# Substitutions in a nanobody against a transporter-associated domain

The target was a transporter-associated domain-containing protein from Verrucomicrobiota.

Target sequence: MDNIMAELVGDIHDEFDEEEETDFLRINQEEFVVEGGLSLNELSDHEPAIDLESGEVSTIGGYIVQQLGHLPDPGEKIEVEGFEAIVTSTDGRRIEQLRFVKLPEEVQEDHEVEAS

Starting nanobody, numbered sequentially: QVQLQESGGGLVQAGGSLRLSCAASGNIFGVYYMGWYRQAPGKERELVAGINNEGSTNYADSVKGRFTISRDNAKNTVYLQMNSLKPEDTAVYYCAVIQLVSPRSSRPRIYWGQGTQVTVSS

Computed backbone of the complex, before any changes:
Amino acid sequence: MDNIMAELVGDIHDEFDEEEETDFLRINQEEFVVEGGLSLNELSDHEPAIDLESGEVSTIGGYIVQQLGHLPDPGEKIEVEGFEAIVTSTDGRRIEQLRFVKLPEEVQEDHEVEAS
Amino acid sequence: QVQLQESGGGLVQAGGSLRLSCAASGNIFGVYYMGWYRQAPGKERELVAGINNEGSTNYADSVKGRFTISRDNAKNTVYLQMNSLKPEDTAVYYCAVIQLVSPRSSRPRIYWGQGTQVTVSS
Repeated sequence: MDNIMAELVGDIHDEFDEEEETDFLRINQEEFVVEGGLSLNELSDHEPAIDLESGEVSTIGGYIVQQLGHLPDPGEKIEVEGFEAIVTSTDGRRIEQLRFVKLPEEVQEDHEVEAS
Repeated sequence: QVQLQESGGGLVQAGGSLRLSCAASGNIFGVYYMGWYRQAPGKERELVAGINNEGSTNYADSVKGRFTISRDNAKNTVYLQMNSLKPEDTAVYYCAVIQLVSPRSSRPRIYWGQGTQVTVSS
């Protein structure tokens, strides 16, 4: 549980330019960035299109390492439920940060008339 | 820290144009995305347009075809050319910068400008 110290830091944060540090940051409708330690449940709360059910893995970073079979380097990519997950940062043992980019739906939406 | 300097807002007639500028300075290493958000009175802040460090752009549906975002990497400056302005475009426009990597944190961070008023009269 955060205490008075967390509130004080927030106040200082607002004095000049507004800055926010977060575990999940939506960039636009197609992109968001997450800390690797974000839980799968929290990820699903922010982006319902991603519904990863696992009894073995609790975080999105852990999930990605499991899917890849190794700790990735920055720039490595994997598809997750209609998104491309791009590893943006690691600390040598864990994924620190991932960027998610919604995969294009080339034919379905753009060409409903043409896709016949 | 990243500091943002916005300019270019003002009062304009419907159908007119404005060009917003936002220069980023300070510790700009790891800056990935620069963009513009807007907030009208009584409404939530919404994304208007953004551009990433690879030049890929995105726009809110309400501004597509009328607004163009561009970026000058040498000046760390983003521009929003706003054409065919409508009264519903009236809002405070905020520059925003998203930094993915910093020496102290792996958490994504967003910096906001102070905002610049755009008023479109009928």

All structures shown, and all gains, losses and neutral effects, are computed estimates rather than measurements.

## Trial 1

What L100P/S105F did to predicted binding was weaken it greatly. The starting design therefore remained the reference, the best design so far. In its CDR3, Leu100 had rested against target Val33 and made a backbone hydrogen bond to target Gln97, while Ser105 hydrogen-bonded to target Glu21. The variant had no reliable binding pose. Proline lacks a backbone NH and phenylalanine a hydroxyl, so either could have been responsible.

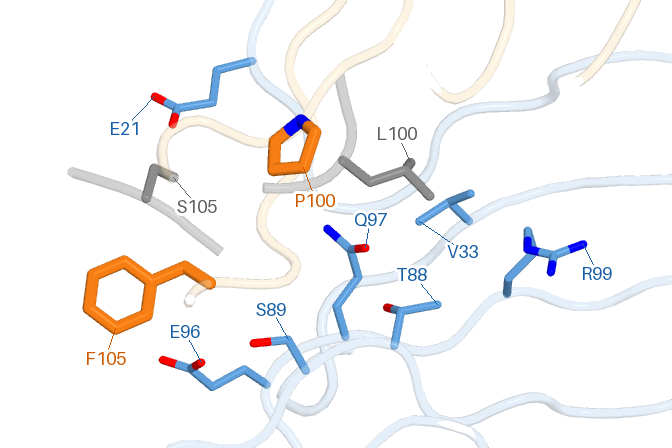
L100P/S105F overlaid on the reference pose, with old side chains gray, new ones orange and target residues, including Glu21, Val33 and Gln97, blue. Throughout, dashed lines are the polar contacts of just the one model drawn; the text counts only contacts that most of the models share.

## Trial 2

For G30N/S56I/N58D, the computed verdict was improved binding, and this variant became the reference. Binder positions 30 (CDR1) and 56 (CDR2) made no consistent target contact before or after. In CDR2, Asp58 touched and hydrogen-bonded to target Asn28, as Asn58 had. A carboxylate accepts hydrogen bonds well from an amide, but the unchanged contacts did not explain the gain.

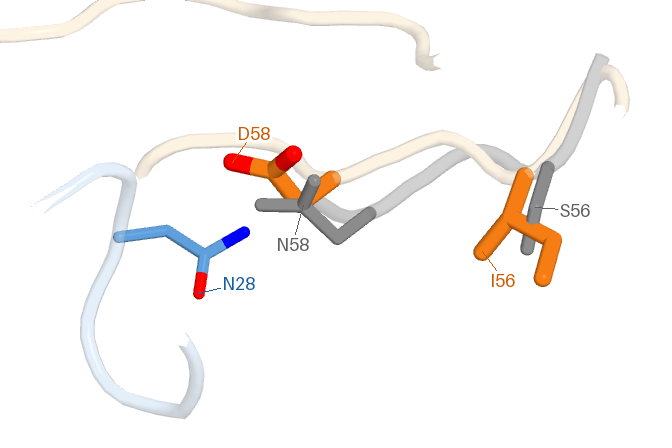
N58D and S56I with target Asn28.

## Trial 3

When S105Y/R107L/R109I/Y111F was applied to CDR3, predicted binding fell sharply and the reference stood. Binder Arg107 had formed a salt bridge with target Asp23, and binder Arg109 with target Glu19 and Glu21. Ser105 had only grazed target Glu21, and Tyr111 had lain against target Glu19. No convincing pose remained, plausibly because hydrophobic groups replaced charged and polar ones along an acidic stretch.

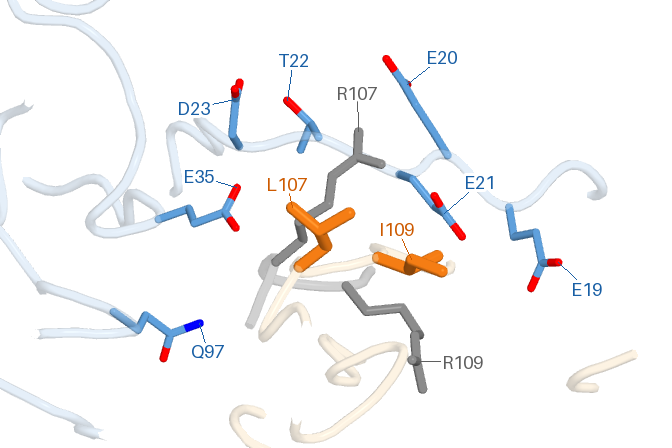
R107L and R109I near target Glu19, Glu21, Asp23 and Glu35.

## Trial 4

Mutant S105W/R109K showed greatly diminished predicted binding and was discarded. Lysine preserved the binder's positive charge opposite target Glu19 and Glu21, yet the variant could not be placed reliably. All three aromatic replacements of binder Ser105 had now accompanied a lost pose, suggesting a need for a small residue, although none was tested alone.

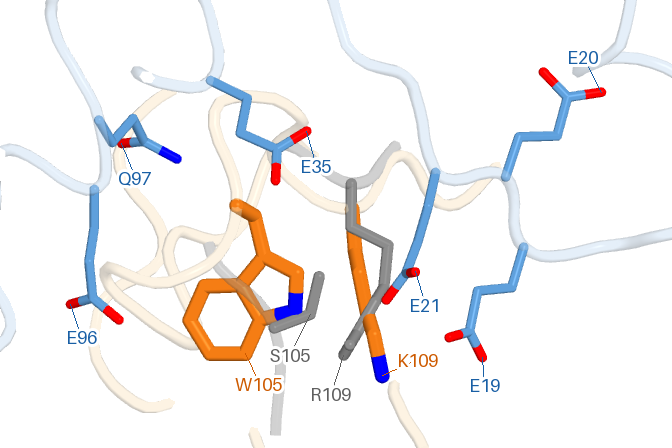
R109K and S105W overlaid on the reference pose near target Glu19 and Glu21.

## Trial 5

Put simply, F29D/S102T/R109T/I110L was predicted to make the binder stick more tightly, and it became the reference. Binder positions 29 and 102 had no stable target contact in either form. Thr109 still touched target Glu19 and Glu21, so the salt bridges of Arg109 were evidently dispensable here. Leu110 kept the main-chain hydrogen bond to target Glu20 and reached target Leu25, which Ile110 had missed in the previous reference.

This hydrophobic contact may have helped, though no substitution was isolated. The gain came despite two lost interactions: binder Leu47 with target Asn28, and the backbone hydrogen bond from binder Leu100 to target Gln97.

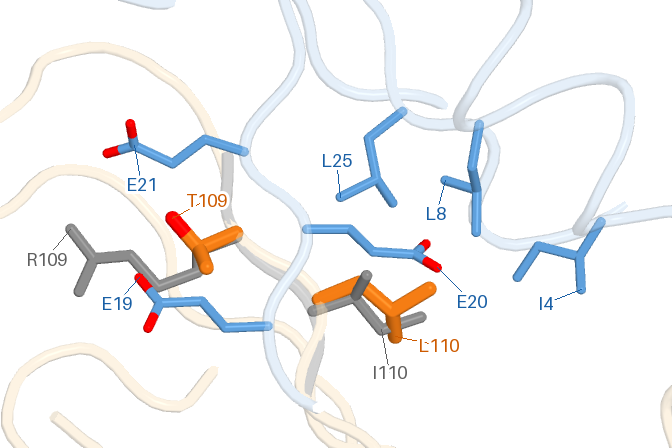
I110L and R109T with target Glu19, Glu20, Glu21 and Leu25.

## Trial 6

The change Y32N/L100Y/T109H/L110R gave a much looser predicted hold and was rejected. In CDR1, Tyr32 had contacted target Ile27, Glu31 and Arg99, hydrogen-bonding to the last two; asparagine was probably too short to do the same. The variant also put polar groups where binder Leu100 and Leu110 had met target Val33 and Leu25, and a ring where Thr109 had met the target's glutamates. It had no dependable pose.

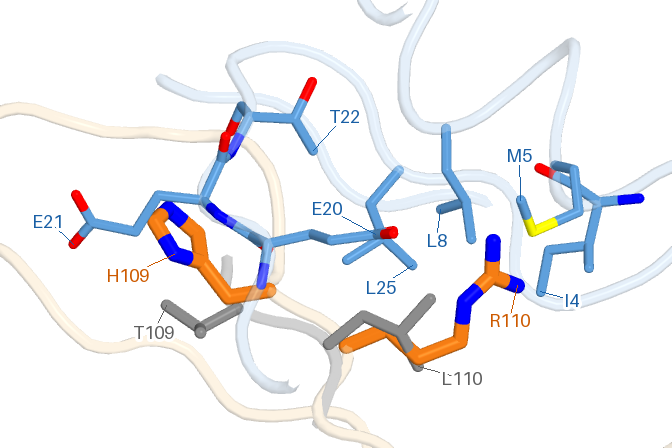
L110R and T109H overlaid on the reference pose near target Glu20, Glu21 and Leu25.

## Trial 7

What Y32H/D58R/Y111H did to modelled binding was weaken it severely, leaving the reference in place. Histidine lacked the reach of the binder's Tyr32 hydroxyl toward target Glu31 and Arg99. Arginine replaced the short hydrogen-bond acceptor facing target Asn28 with a long donor, and the binder's ring against target Glu19 became smaller. With no credible pose, these effects could not be separated.

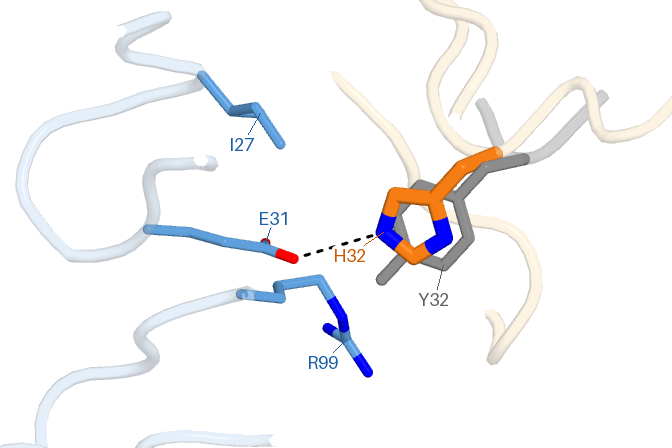
Y32H with target Ile27, Glu31 and Arg99.

## Trial 8

For Y33H/V101T, the predicted verdict was improved binding, and the variant became the reference. In CDR1, His33 lay against target Ile27, as Tyr33 had. In CDR3, Val101 had touched target Ser89 and made a backbone hydrogen bond to target Gln97, whereas Thr101 simply rested against Gln97. Threonine offers valine's shape with a hydroxyl that may suit this polar surface, but the contacts gave no clear reason for the improvement.

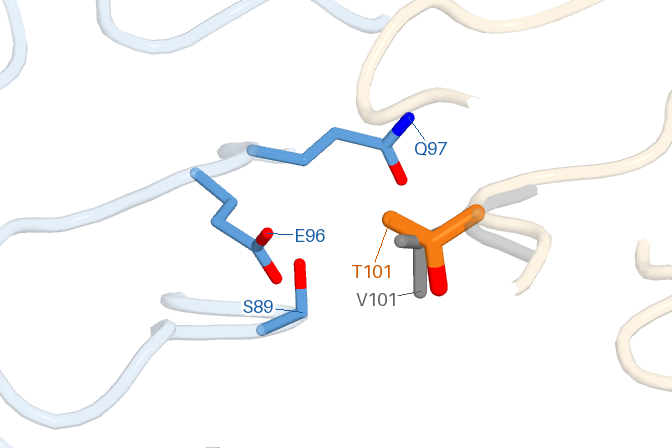
V101T with target Ser89, Glu96 and Gln97.

## Trial 9

With D58G/I98V/P108V applied, computed binding dropped steeply, and the reference was kept. Glycine removed the binder side chain that bonded to target Asn28. In CDR3, Ile98 and Pro108 had together covered target Leu25, Ile27 and Val33, a hydrophobic patch on the strands, and Pro108 had made a main-chain hydrogen bond with target Thr22. Shortening Ile98 and removing the proline's rigidity may have contributed to the absence of a reliable pose.

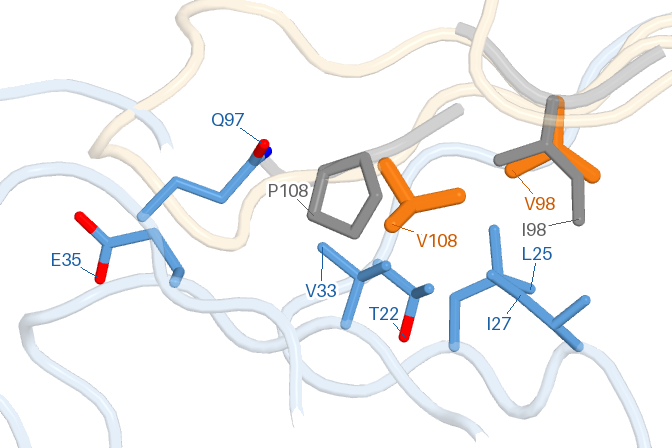
P108V and I98V overlaid on the reference pose near target Thr22, Leu25, Ile27 and Val33.

## Trial 10

In mutant I98V/L100V/L110V, predicted binding was greatly diminished, so it was set aside. The three original binder side chains had covered target Leu25, Ile27 and Val33 between them. Each replacement stayed hydrophobic but lost one carbon, and no convincing pose survived. The patch appeared to require reach and shape as well as nonpolar character.

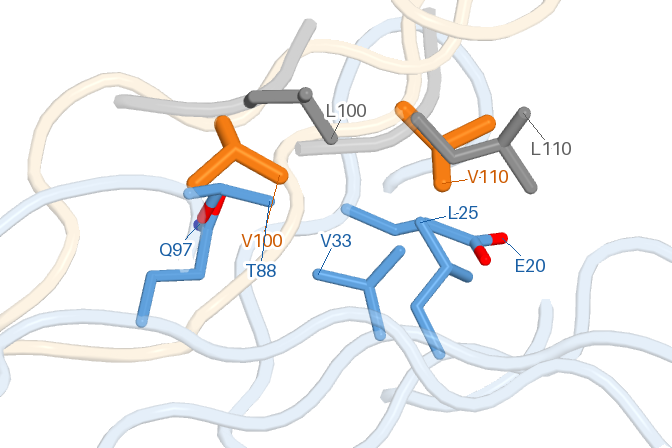
L110V and L100V overlaid on the reference pose near target Leu25 and Val33.

## Trial 11

Put simply, S106K/Y111H was predicted to leave the binder sticking about as before, and the reference was unchanged. In CDR3, Lys106 gained a salt bridge with target Glu96 and kept the backbone hydrogen bond to target Gln97, but lost the serine's hydrogen bond to target Glu35. Binder Thr101 also lost contact with Gln97, so gains and losses may have cancelled. His111 still touched target Glu19, suggesting that Y111H alone had not caused the decline in trial 7.

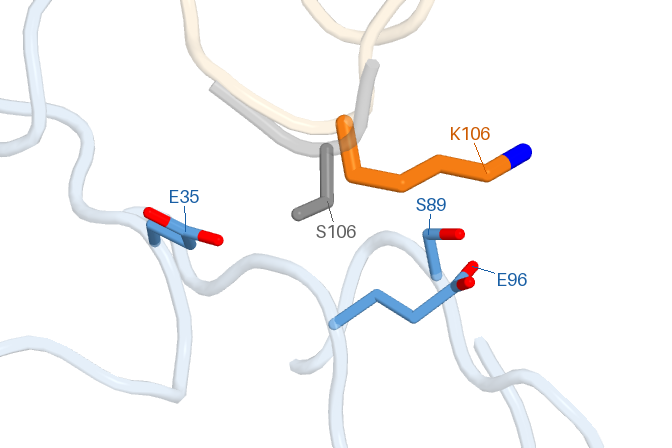
S106K with target Glu35, Ser89 and Glu96.

## Trial 12

The change L100F/L110S made the expected hold far looser and was not retained. Phenylalanine put a bulky ring where binder Leu100 had fitted against target Val33 and Gln97, while serine removed most of the side chain that had met target Leu25. The variant had no trustworthy pose; crowding at one site and a gap at the other were both possible causes.

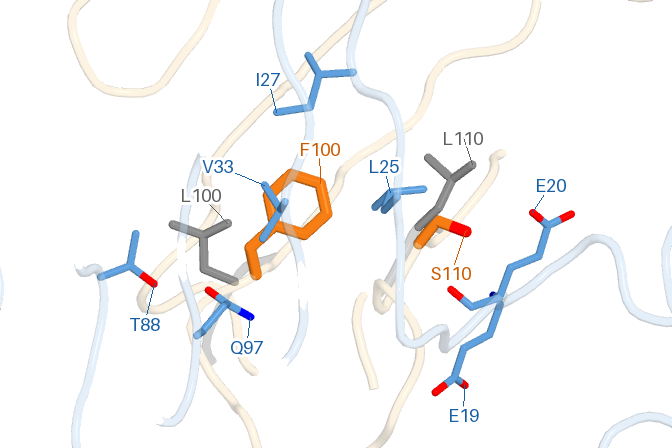
L100F and L110S overlaid on the reference pose near target Leu25, Val33 and Gln97.

## Trial 13

What T101Y/P108I/L110N/Y111H did to predicted binding was weaken it greatly, and the reference stood. Binder Tyr101 left target Gln97 and only brushed target Ser89. Ile108 added contacts with target Thr22, Val34 and Gln97, while Asn110 placed a polar amide against target Leu25. Both kept their main-chain hydrogen bonds, and His111 stayed on target Glu19.

Nearby, binder Ser105 and Ser106 lost their hydrogen bonds to target Glu21 and Glu35, and binder Arg107 switched its salt bridge from target Asp23 to Glu35. The extra contacts at position 108 apparently did not compensate for the disturbed polar network.

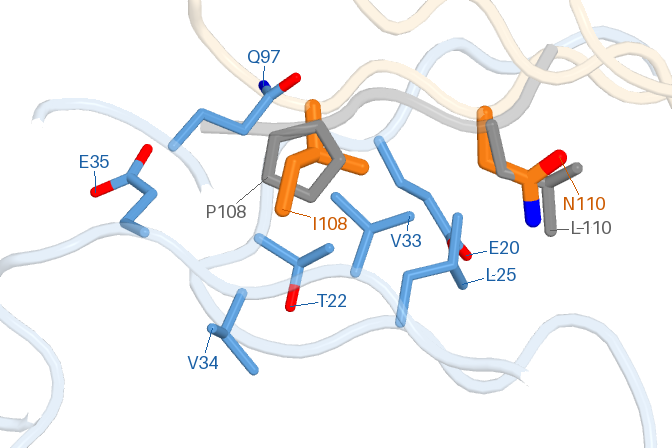
P108I and L110N with target Glu20, Thr22, Leu25, Val33 and Gln97.

## Trial 14

For Y32H/D58L, the computed verdict was much worse binding, and the variant was dropped. The binder again lost the tyrosine hydroxyl that linked target Glu31 and Arg99, and a leucine side chain could not hydrogen-bond to target Asn28. No reliable pose emerged. As in trial 7, both sites changed together, so neither could be singled out.

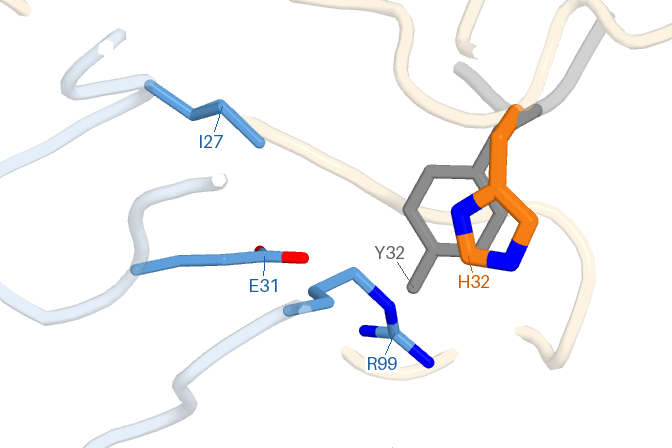
Y32H beside target Ile27, Glu31 and Arg99.

## Trial 15

When L100G/T101P/T109I/L110I was applied, predicted binding fell a long way, and the reference was retained. Glycine removed the binder's cover over target Val33, and proline constrained the backbone beside target Gln97. The isoleucines removed a hydroxyl near target Glu21 and altered the branching against target Leu25. The pose was lost, as with every replacement of binder Leu100, which pointed tentatively to that position.

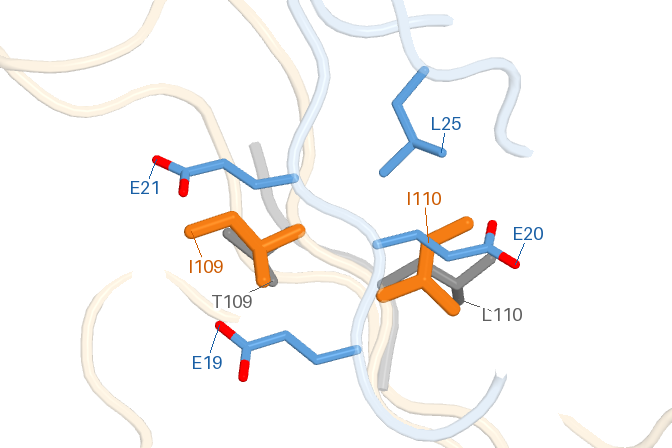
L110I and T109I overlaid on the reference pose near target Glu20, Glu21 and Leu25.

## Trial 16

Mutant H33Y/D58Y/T101V/L110I showed diminished predicted binding and did not replace the reference. Binder Tyr58 touched target Asn28 without hydrogen-bonding to it, although Tyr33 gained such a bond while staying on target Ile27. Val101 added contact with target Ser89, Ile110 kept the leucine's contacts, and binder Pro108 gained contact with target Thr22. Three substitutions restored starting residues, so the decline may have reflected undoing earlier gains as well as losing Asp58.

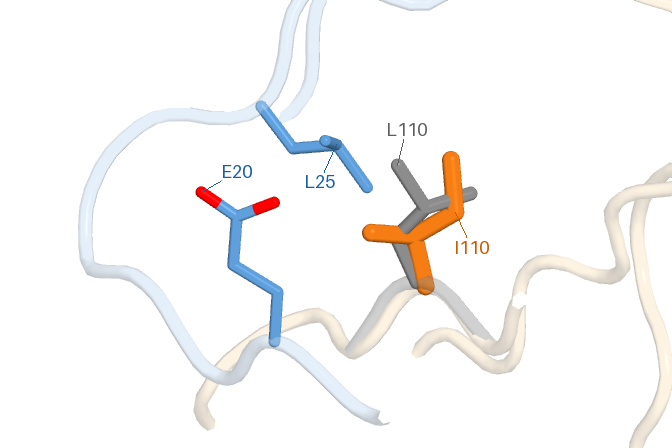
L110I with target Glu20 and Leu25.

## What the target wants from a binder

The best design came from trial 8 and carried F29D/G30N/Y33H/S56I/N58D/V101T/S102T/R109T/I110L. Its predicted binding was far better than that of the starting design, with moderate confidence in the modelled interface.

Final sequence: QVQLQESGGGLVQAGGSLRLSCAASGNIDNVYHMGWYRQAPGKERELVAGINNEGITDYADSVKGRFTISRDNAKNTVYLQMNSLKPEDTAVYYCAVIQLTTPRSSRPTLYWGQGTQVTVSS

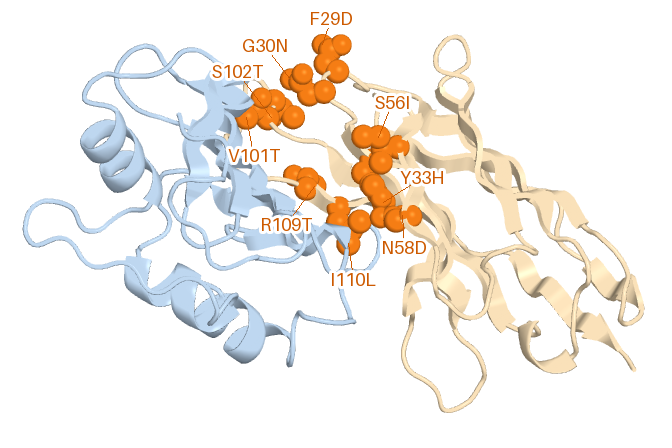
The final complex, with the target pale blue, the binder pale orange and side chains that differ from the start as orange spheres.

The predictions favored a CDR3 whose backbone, at binder positions 108, 110 and 112, hydrogen-bonded to that of target Thr22, Glu20 and Glu18. Alongside it, binder Ile98, Leu100, Pro108 and Leu110 covered the patch formed by target Leu25, Ile27 and Val33, with His33 also on Ile27.

Around this core, the models favored polar binder residues: Tyr32 for target Glu31 and Arg99, Asp58 for target Asn28, Thr101 for target Gln97, Ser105 and Thr109 for target Glu21, and Arg107 for target Asp23. Lys106 and His111 were tolerated together, but pairing more positive charges with this acidic target did not necessarily help.

The predictions argued against resizing the hydrophobic core residues or making them polar, replacing Tyr32 or Pro108, placing an aromatic ring at position 105, and removing the side-chain hydrogen-bond acceptor at position 58. Every trial combined substitutions, so these preferences remain inferences from groups of changes.